# Substitutions in a minibinder against an archaeal polyribonucleotide nucleotidyltransferase

The target is polyribonucleotide nucleotidyltransferase from Archaea.

Target sequence: MYVKIPHDRIGAVIGPKGSVKQLIEERSTATLDIDSKSGTVQVLAPDDPVRAMQAMEVVKAIGRGFSPERAIVLFDDDFLVLEVINIAANTPKELKRIKGRIIGTSGRTREMIETVTHVSVSVYGKTVSVIGYPEQTHVAKTAIEMLIDGAPHSSVYGYVEKKRRELAGKQAAHY

Starting binder sequence: SAYSLTIEEALEKVREFQEESKEGGPQALLKLFMELPERYASNKEEYYKARRKFIIAWRERNA

Predicted starting complex, target first:
């Protein structure tokens, strides 16, 4: 099984002097096979399928624009997940407009989503990717999909704040 | 190929395969584990619930 990542993200997966690749291999107790020409990455010889799955998600997260430092938190907690949301855009101009709505002025919209739902968000290429616990990523994903679909930012803020209160009442939130 | 197993059945097979295989098992388990999220994209809650159950069972057995 392999993950294909953009060619311009291969360098981030390898890191300076192979440091990121080595870290992933150490944390997963497995070997990464990186084919720079095709942009494919495989996890070889895993002993621990949970750690091997985390390695593949880390590679995928880096491929979707997360820095290595942000992606490797997936190793720290078995219950963190990565969600990848495709941006359905027909033209480069439409894509740029949608990404601008998600990021917001000075990054304010992305920052609000990250802070209120306690997730990490990356906007890269035609995707928006989210790292967090499943209930939190579900709220973030819904908010992001509302923005992609053209919902007013005020409606998105209201939704996220309502769900924040519901999550806090259930004691599911971790800060 | 057509998928006929539930998420729980697939994860139980992963668990059984690990018990029966010492060298080929982890890589086959990884392949199965990575394929399930895409098959159940419309039912992510059920997938995450089954994934959590598998992770807990795996950690208890191999702690």
């Amino acid at each position: 099984m392999y993950v294909k990542i953009p060619h311009d993200r291969i360098g981030a997966v390898i890191g300076p002097k192979g440091s990121v690749k080595q870290l992933i291999e150490e944390r997963s107790t497995a070997t990464l096979d990186i084919d720079s020409k095709s942009g494919t990455v495989q996890v070889l010889a895993p002993d621990d399928p949970v750690r091997a799955m985390q390695a593949m998600e880390v590679v995928k997260a880096i491929g979707r624009g997360f820095s290595p430092e942000r992606a490797i938190v997936l190793f720290d907690d078995d219950f963190l997940v990565l969600e990848v949301i495709n941006i359905a855009a027909n033209t480069p101009k439409e894509l740029k407009r949608i990404k601008g709505r998600i990021i917001g002025t000075s990054g304010r919209t992305r920052e609000m989503i990250e802070t209120v739902t306690h997730v990490s968000v990356s906007v890269y290429g035609k995707t928006v990717s989210v790292i967090g616990y499943p209930e939190q990523t579900h709220v973030a994903k819904t908010a992001i999909e509302m923005l992609i679909d053209g919902a007013p930012h005020s409606s998105v803020y209201g939704y996220v704040e309502k769900k924040r209160r519901e999550l806090a009442g259930k004691q599911a939130a971790h800060y | 190929s057509a998928y006929s197993l539930t998420i729980e059945e697939a994860l139980e097979k992963v668990r059984e395969f690990q018990e029966e295989s010492k060298e080929g098992g982890p890589q086959a388990l990884l392949k199965l584990f990575m394929e399930l999220p895409e098959r159940y994209a419309s039912n992510k809650e059920e997938y995450y619930k089954a994934r959590r159950k598998f992770i807990i069972a795996w950690r208890e057995r191999n702690a």

All structures and binding outcomes described here are computed predictions, and none has been measured.

1. The first mutant changes W to H at position 58 and R to I at position 59, and predicted binding is reduced relative to the starting design, our initial reference. In the binder's third helix, W58 hydrogen-bonds to target D48 and lies against P49 and V50, while binder R59 forms salt bridges with target D48 and D78. The mutant cannot be placed reliably on the target, and the cost cannot be divided between the substitutions.

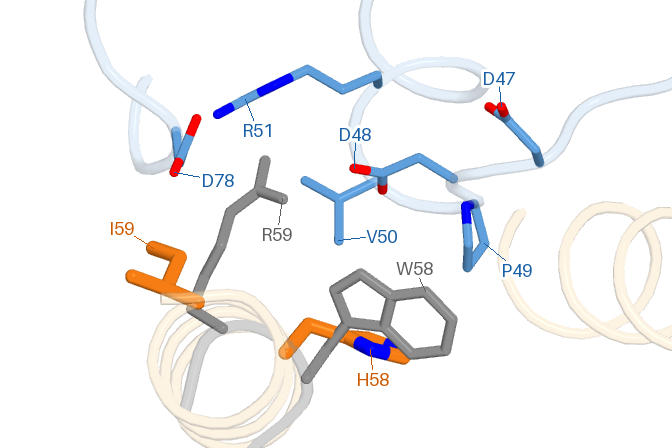
W to H at position 58 and R to I at position 59, with old side chains gray, new ones orange, and target residues, including D48 and D78, blue. Throughout, dashed lines are the polar contacts of just the one model drawn; the text goes by what most predictions agree on, which may be fewer bonds.

2. Q to S at position 27 is predicted to be neutral, so the reference stands. Binder Q27, at the start of the second helix, rests against target P46, which the shorter serine only grazes. That contact apparently contributes little.

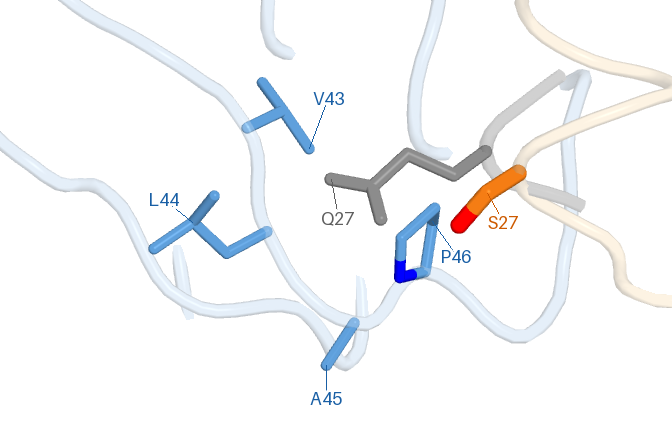
Q to S at position 27, beside target L44, A45 and P46.

3. P to I at position 37 is predicted to be beneficial, and this mutant becomes the reference. Neither residue makes a persistent target contact here. Elsewhere, binder Q27 and R51 gain hydrogen bonds to the backbone of target A45 and D78, respectively. Binder K44 trades its salt bridge with target E83 for simple packing, and binder M34 loses target M56. Removing a proline may regularize the second helix and let the interface settle differently.

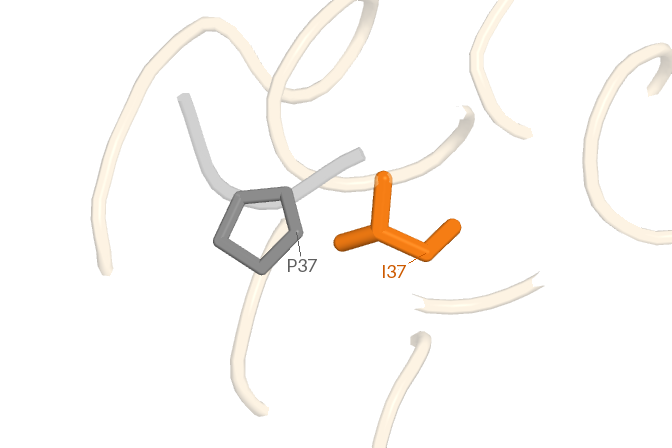
P to I at position 37, with the old binder superposed on the new pose.

4. I to E at position 55 is expected to reduce affinity sharply. Binder I55 sits among target V50, M53, D78 and F79, and the glutamate mutant has no dependable binding mode. A carboxylate probably fares badly in this largely hydrophobic patch, especially with an aspartate next to it.

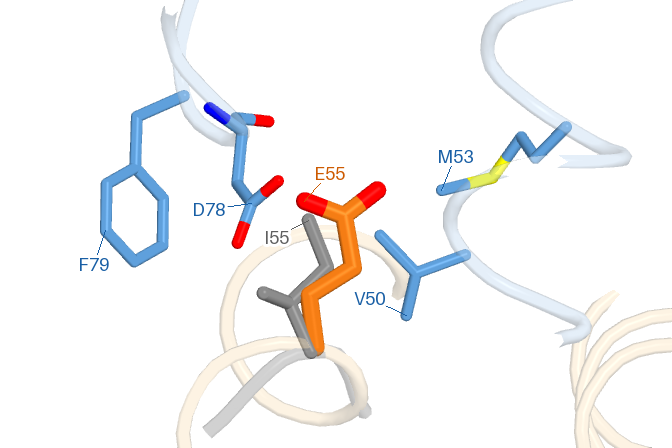
I to E at position 55, overlaid on the reference pose near target V50, M53, D78 and F79.

5. With W to M at position 58, predicted binding is reduced. Methionine still reaches target P49 and V50, but both the packing and the hydrogen bond with target D48 disappear. A flexible hydrophobic chain seems to do only part of the indole's job.

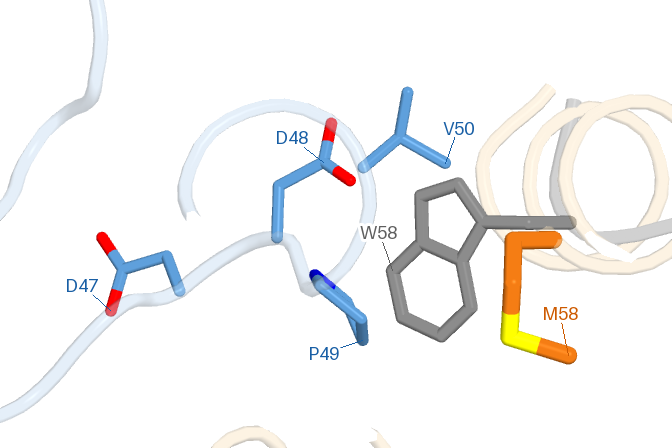
W to M at position 58, with target D48, P49 and V50.

6. Combining L to F at position 29 with F to Y at position 54 is predicted to be deleterious. Binder F29 leans on target P49, which leucine only brushed, whereas binder Y54 gives up the contact that phenylalanine made with the same proline. Binder F33 gains target M53, but binder R51 loses its hydrogen bond to the target D78 backbone, and binder W58 its packing against target D48. Either substitution could be responsible.

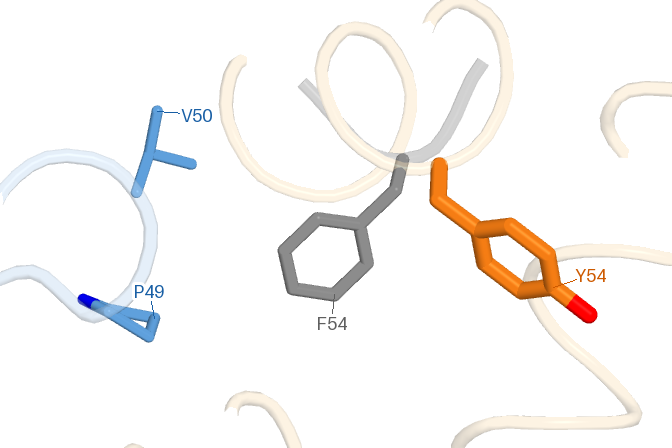
F to Y at position 54, near target P49 and V50.

7. W to L at position 58 is expected to reduce affinity. Leucine keeps target P49 but no longer reaches D48 or V50. Binder L30 picks up target M1, while binder F54 leaves target P49 and binder Q27 loses its hydrogen bond to target A45. As with methionine, hydrophobicity alone appears insufficient.

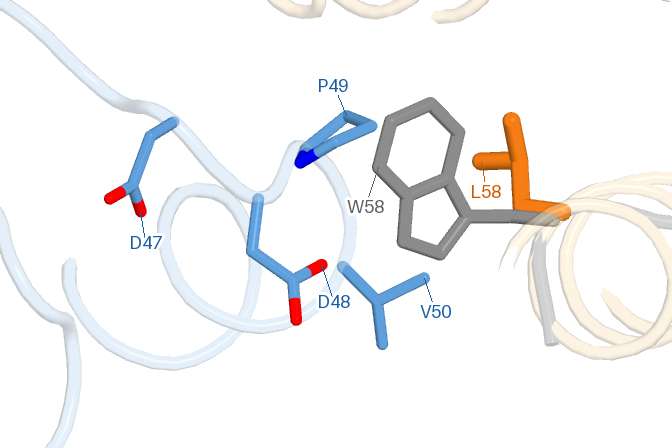
W to L at position 58, with target D48, P49 and V50.

8. R to P at position 59 is predicted to be strongly deleterious, and no well-defined complex emerges. Proline cannot reproduce the arginine's salt bridges to target D48 and D78. It may also distort the third helix, so charge and backbone effects are confounded here.

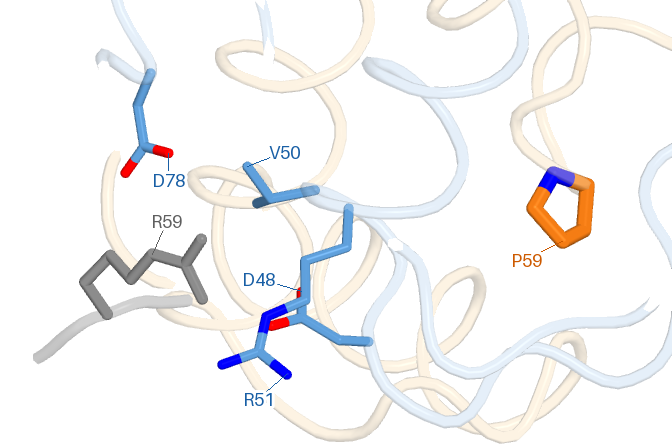
R to P at position 59, overlaid on the reference pose near target D48 and D78.

9. For R to M at position 51, predicted binding is greatly reduced. Binder R51 lies along target M53 and V81, forms a salt bridge with E57, and hydrogen-bonds to the backbone of D78 and L80. Methionine can mimic the aliphatic stem but offers none of this polar chemistry, which is the likely reason the mutant finds no convincing placement.

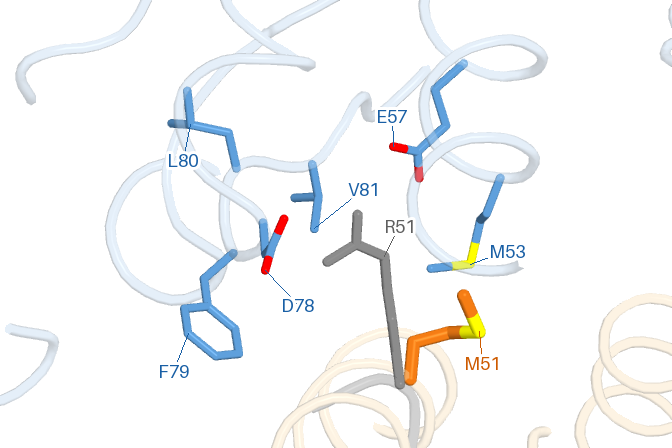
R to M at position 51, overlaid on the reference pose near target E57, D78 and L80.

10. R to F at position 59 is expected to reduce affinity severely, and the docking is again uncertain. Phenylalanine fits a helix far better than proline and could in principle touch target V50, as the arginine does. The result therefore points to the positive charge between target D48 and D78 as the important feature, even with the target's own R51 nearby.

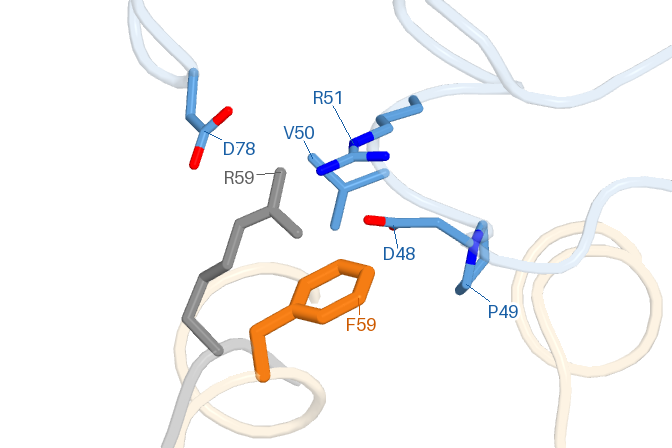
R to F at position 59, overlaid on the reference pose near target D48, V50 and D78.

11. L to I at position 30 together with R to V at position 59 is predicted to be highly deleterious. In the reference, binder L30 nestles against target P49, A52 and M53, but the mutant's position is too uncertain to read new contacts. Losing the arginine's salt bridges could suffice, although β-branched residues may also weaken both helices.

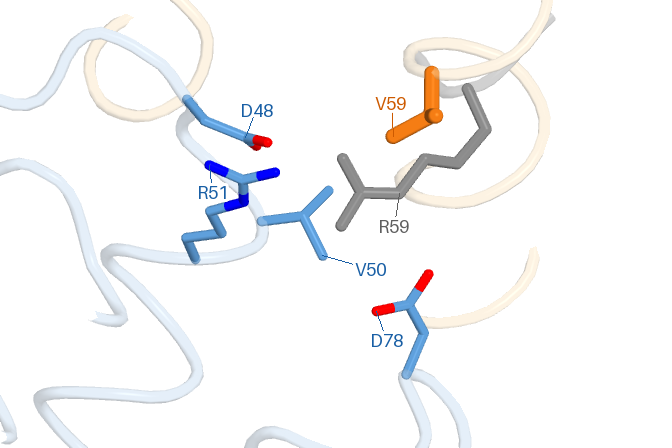
R to V at position 59, overlaid on the reference pose near target D48 and D78.

12. Changing W to F at position 58 reduces predicted binding. The phenyl ring covers target P49 and V50 but not D48, and binder Q27 lets go of target A45 and P46. Methionine, leucine and phenylalanine all forfeit target D48, suggesting that the indole's reach and its NH donor matter beyond aromaticity.

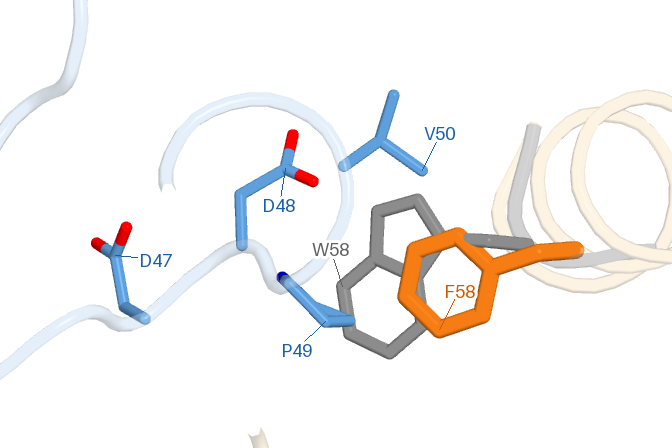
W to F at position 58, with target D48, P49 and V50.

13. R to V at position 61 is expected to enhance affinity greatly, and the mutant becomes the reference, retaining I37. Neither side chain, near the binder's C terminus, engages the target consistently. The changes lie elsewhere: binder L29 gains target D47 and P49, and binder L30 gains target M1, while binder P26 withdraws from target D47 and P49, and binder Q27 from target P46. These shifts do not readily explain so large an effect, which is presumably indirect.

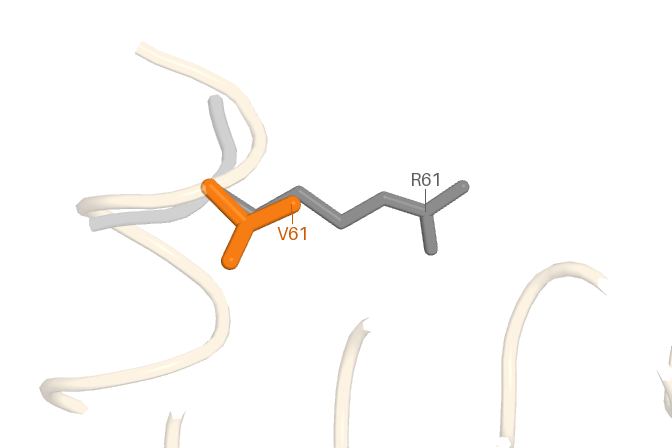
R to V at position 61, with no target residue close enough to show.

14. With P to G at position 26 and L to A at position 30, predicted binding is greatly reduced. Binder L30 fills a hydrophobic patch formed by target M1, V43, A52 and M53, whereas alanine touches only P49. Glycine merely skims target P46 and P49, where proline rested on P46, and binder L29 loses target D47. Poorer burial and a looser loop are both plausible causes.

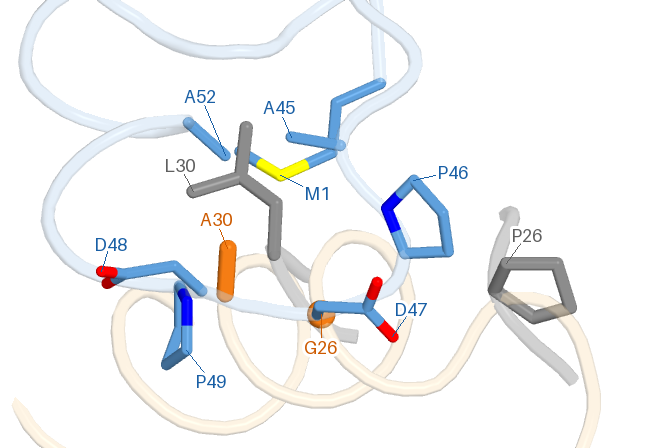
P to G at position 26 and L to A at position 30, with target M1, P46, P49 and A52.

15. K to I at position 49 leaves predicted binding unchanged and is not carried forward. Although this position belongs to the binder's third helix, neither residue holds a contact with the target, which probably explains why its charge is dispensable.

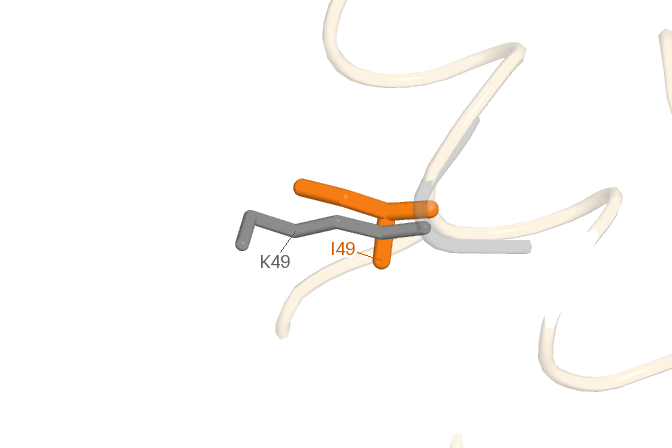
K to I at position 49, with no target residue close enough to show.

16. I to H at position 55 is predicted to be deleterious. Histidine retains target V50 and D78 but loses M53 and F79. The salt bridges from binder R51 to target E57 and from binder R59 to target D48 also go, as does the contact of binder Y48 with target P134. The penalty is milder than with glutamate, but both results suggest that this site prefers a nonpolar side chain.

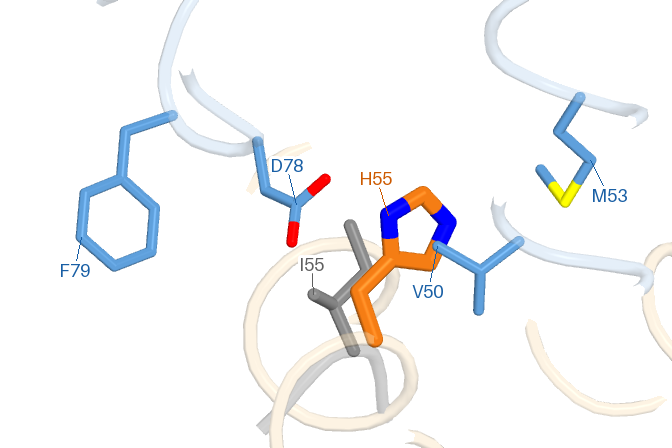
I to H at position 55, among target V50, M53, D78 and F79.

17. Pairing L to F at position 30 with M to L at position 34 is expected to reduce affinity sharply. Binder F30 keeps target V43, A52 and M53, leaves M1, and spreads onto P46, P49 and M56. Binder L34 keeps target M56 but exchanges M53 for M1. Meanwhile, binder L29 loses target D47 and binder K44 loses target E83. The bulkier ring may displace the binder despite its wider footprint, though its effect cannot be separated from the leucine's.

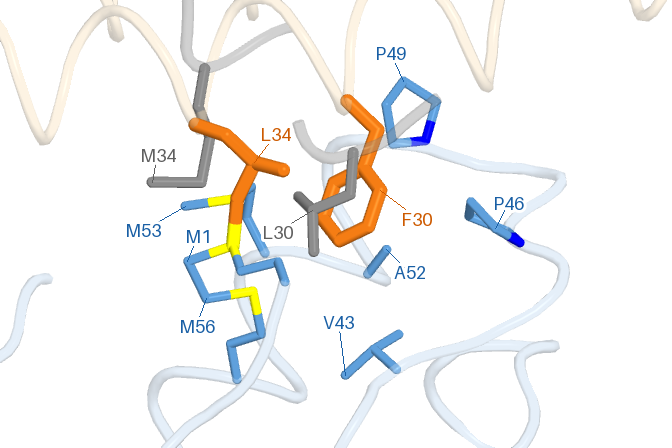
L to F at position 30 and M to L at position 34, with target M1, V43, M53 and M56.

18. With F to M at position 17 and S to A at position 21, predicted binding is improved, and both substitutions pass into the new reference. These positions lie in the binder's first helix and make no lasting target contact before or after, so the contacts offer no explanation. Better helix propensity or internal packing is possible, but neither substitution can be credited alone.

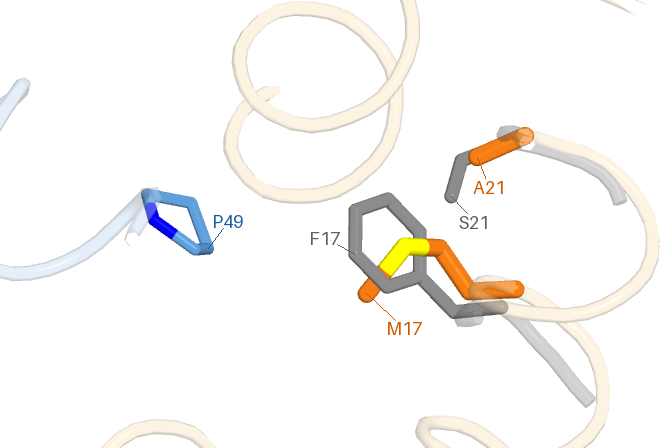
F to M at position 17 and S to A at position 21, with target P49.

19. Y to F at position 48 combined with R to Y at position 59 is predicted to be strongly deleterious, and the complex is poorly defined. Binder Y48 lies against target V81, E83 and P134 and hydrogen-bonds to E83. Phenylalanine lacks its hydroxyl, and tyrosine at 59 cannot form the arginine's salt bridges. Since replacing binder R59 alone is already costly, the hydroxyl's value remains unresolved.

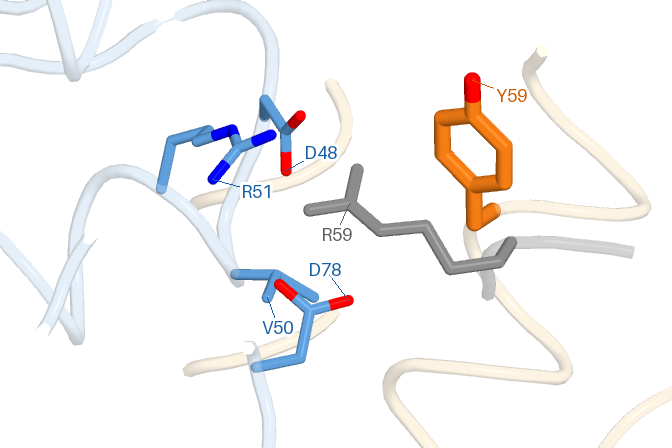
R to Y at position 59, overlaid on the reference pose near target D48 and D78.

The best design overall is mutant 18, which carries M17, A21, I37 and V61. Its predicted binding is greatly improved over the start, and its interface is modelled with confidence.

Final binder sequence: SAYSLTIEEALEKVREMQEEAKEGGPQALLKLFMELIERYASNKEEYYKARRKFIIAWREVNA

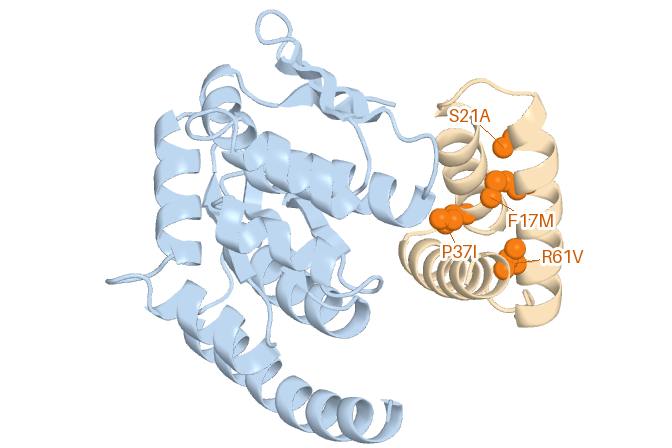
The final complex, with the target pale blue, the binder pale orange, and side chains that differ from the start as orange spheres.

The predictions favor a binder that covers the target's hydrophobic P49, V50 and M53 while pairing with the surrounding acids. On the binder's third helix, this means arginine at 51 for target E57 and the backbone of D78 and L80, and arginine at 59 for target D48 and D78. Between them, isoleucine at 55 suits target V50 and F79, and tryptophan at 58 combines packing with a hydrogen bond to target D48. Binder Y48 extends the interface to target E83, although it is never tested alone.

The second helix supplies a nonpolar face through binder L29, L30, F33 and M34, joined in the final model by I37 against target M53. Leucine appears preferred at 30, but that evidence comes only from double mutants. Binder positions 27 and 49 tolerate the substitutions tried, and the predicted gains all arise at positions that lack a persistent target contact when changed, perhaps by supporting the fold. The predictions therefore favor keeping the central contacts and refining the scaffold around them, while avoiding proline within the interface helices, polar or acidic residues at 55, smaller side chains at 58, and the loss of either arginine at 51 or 59.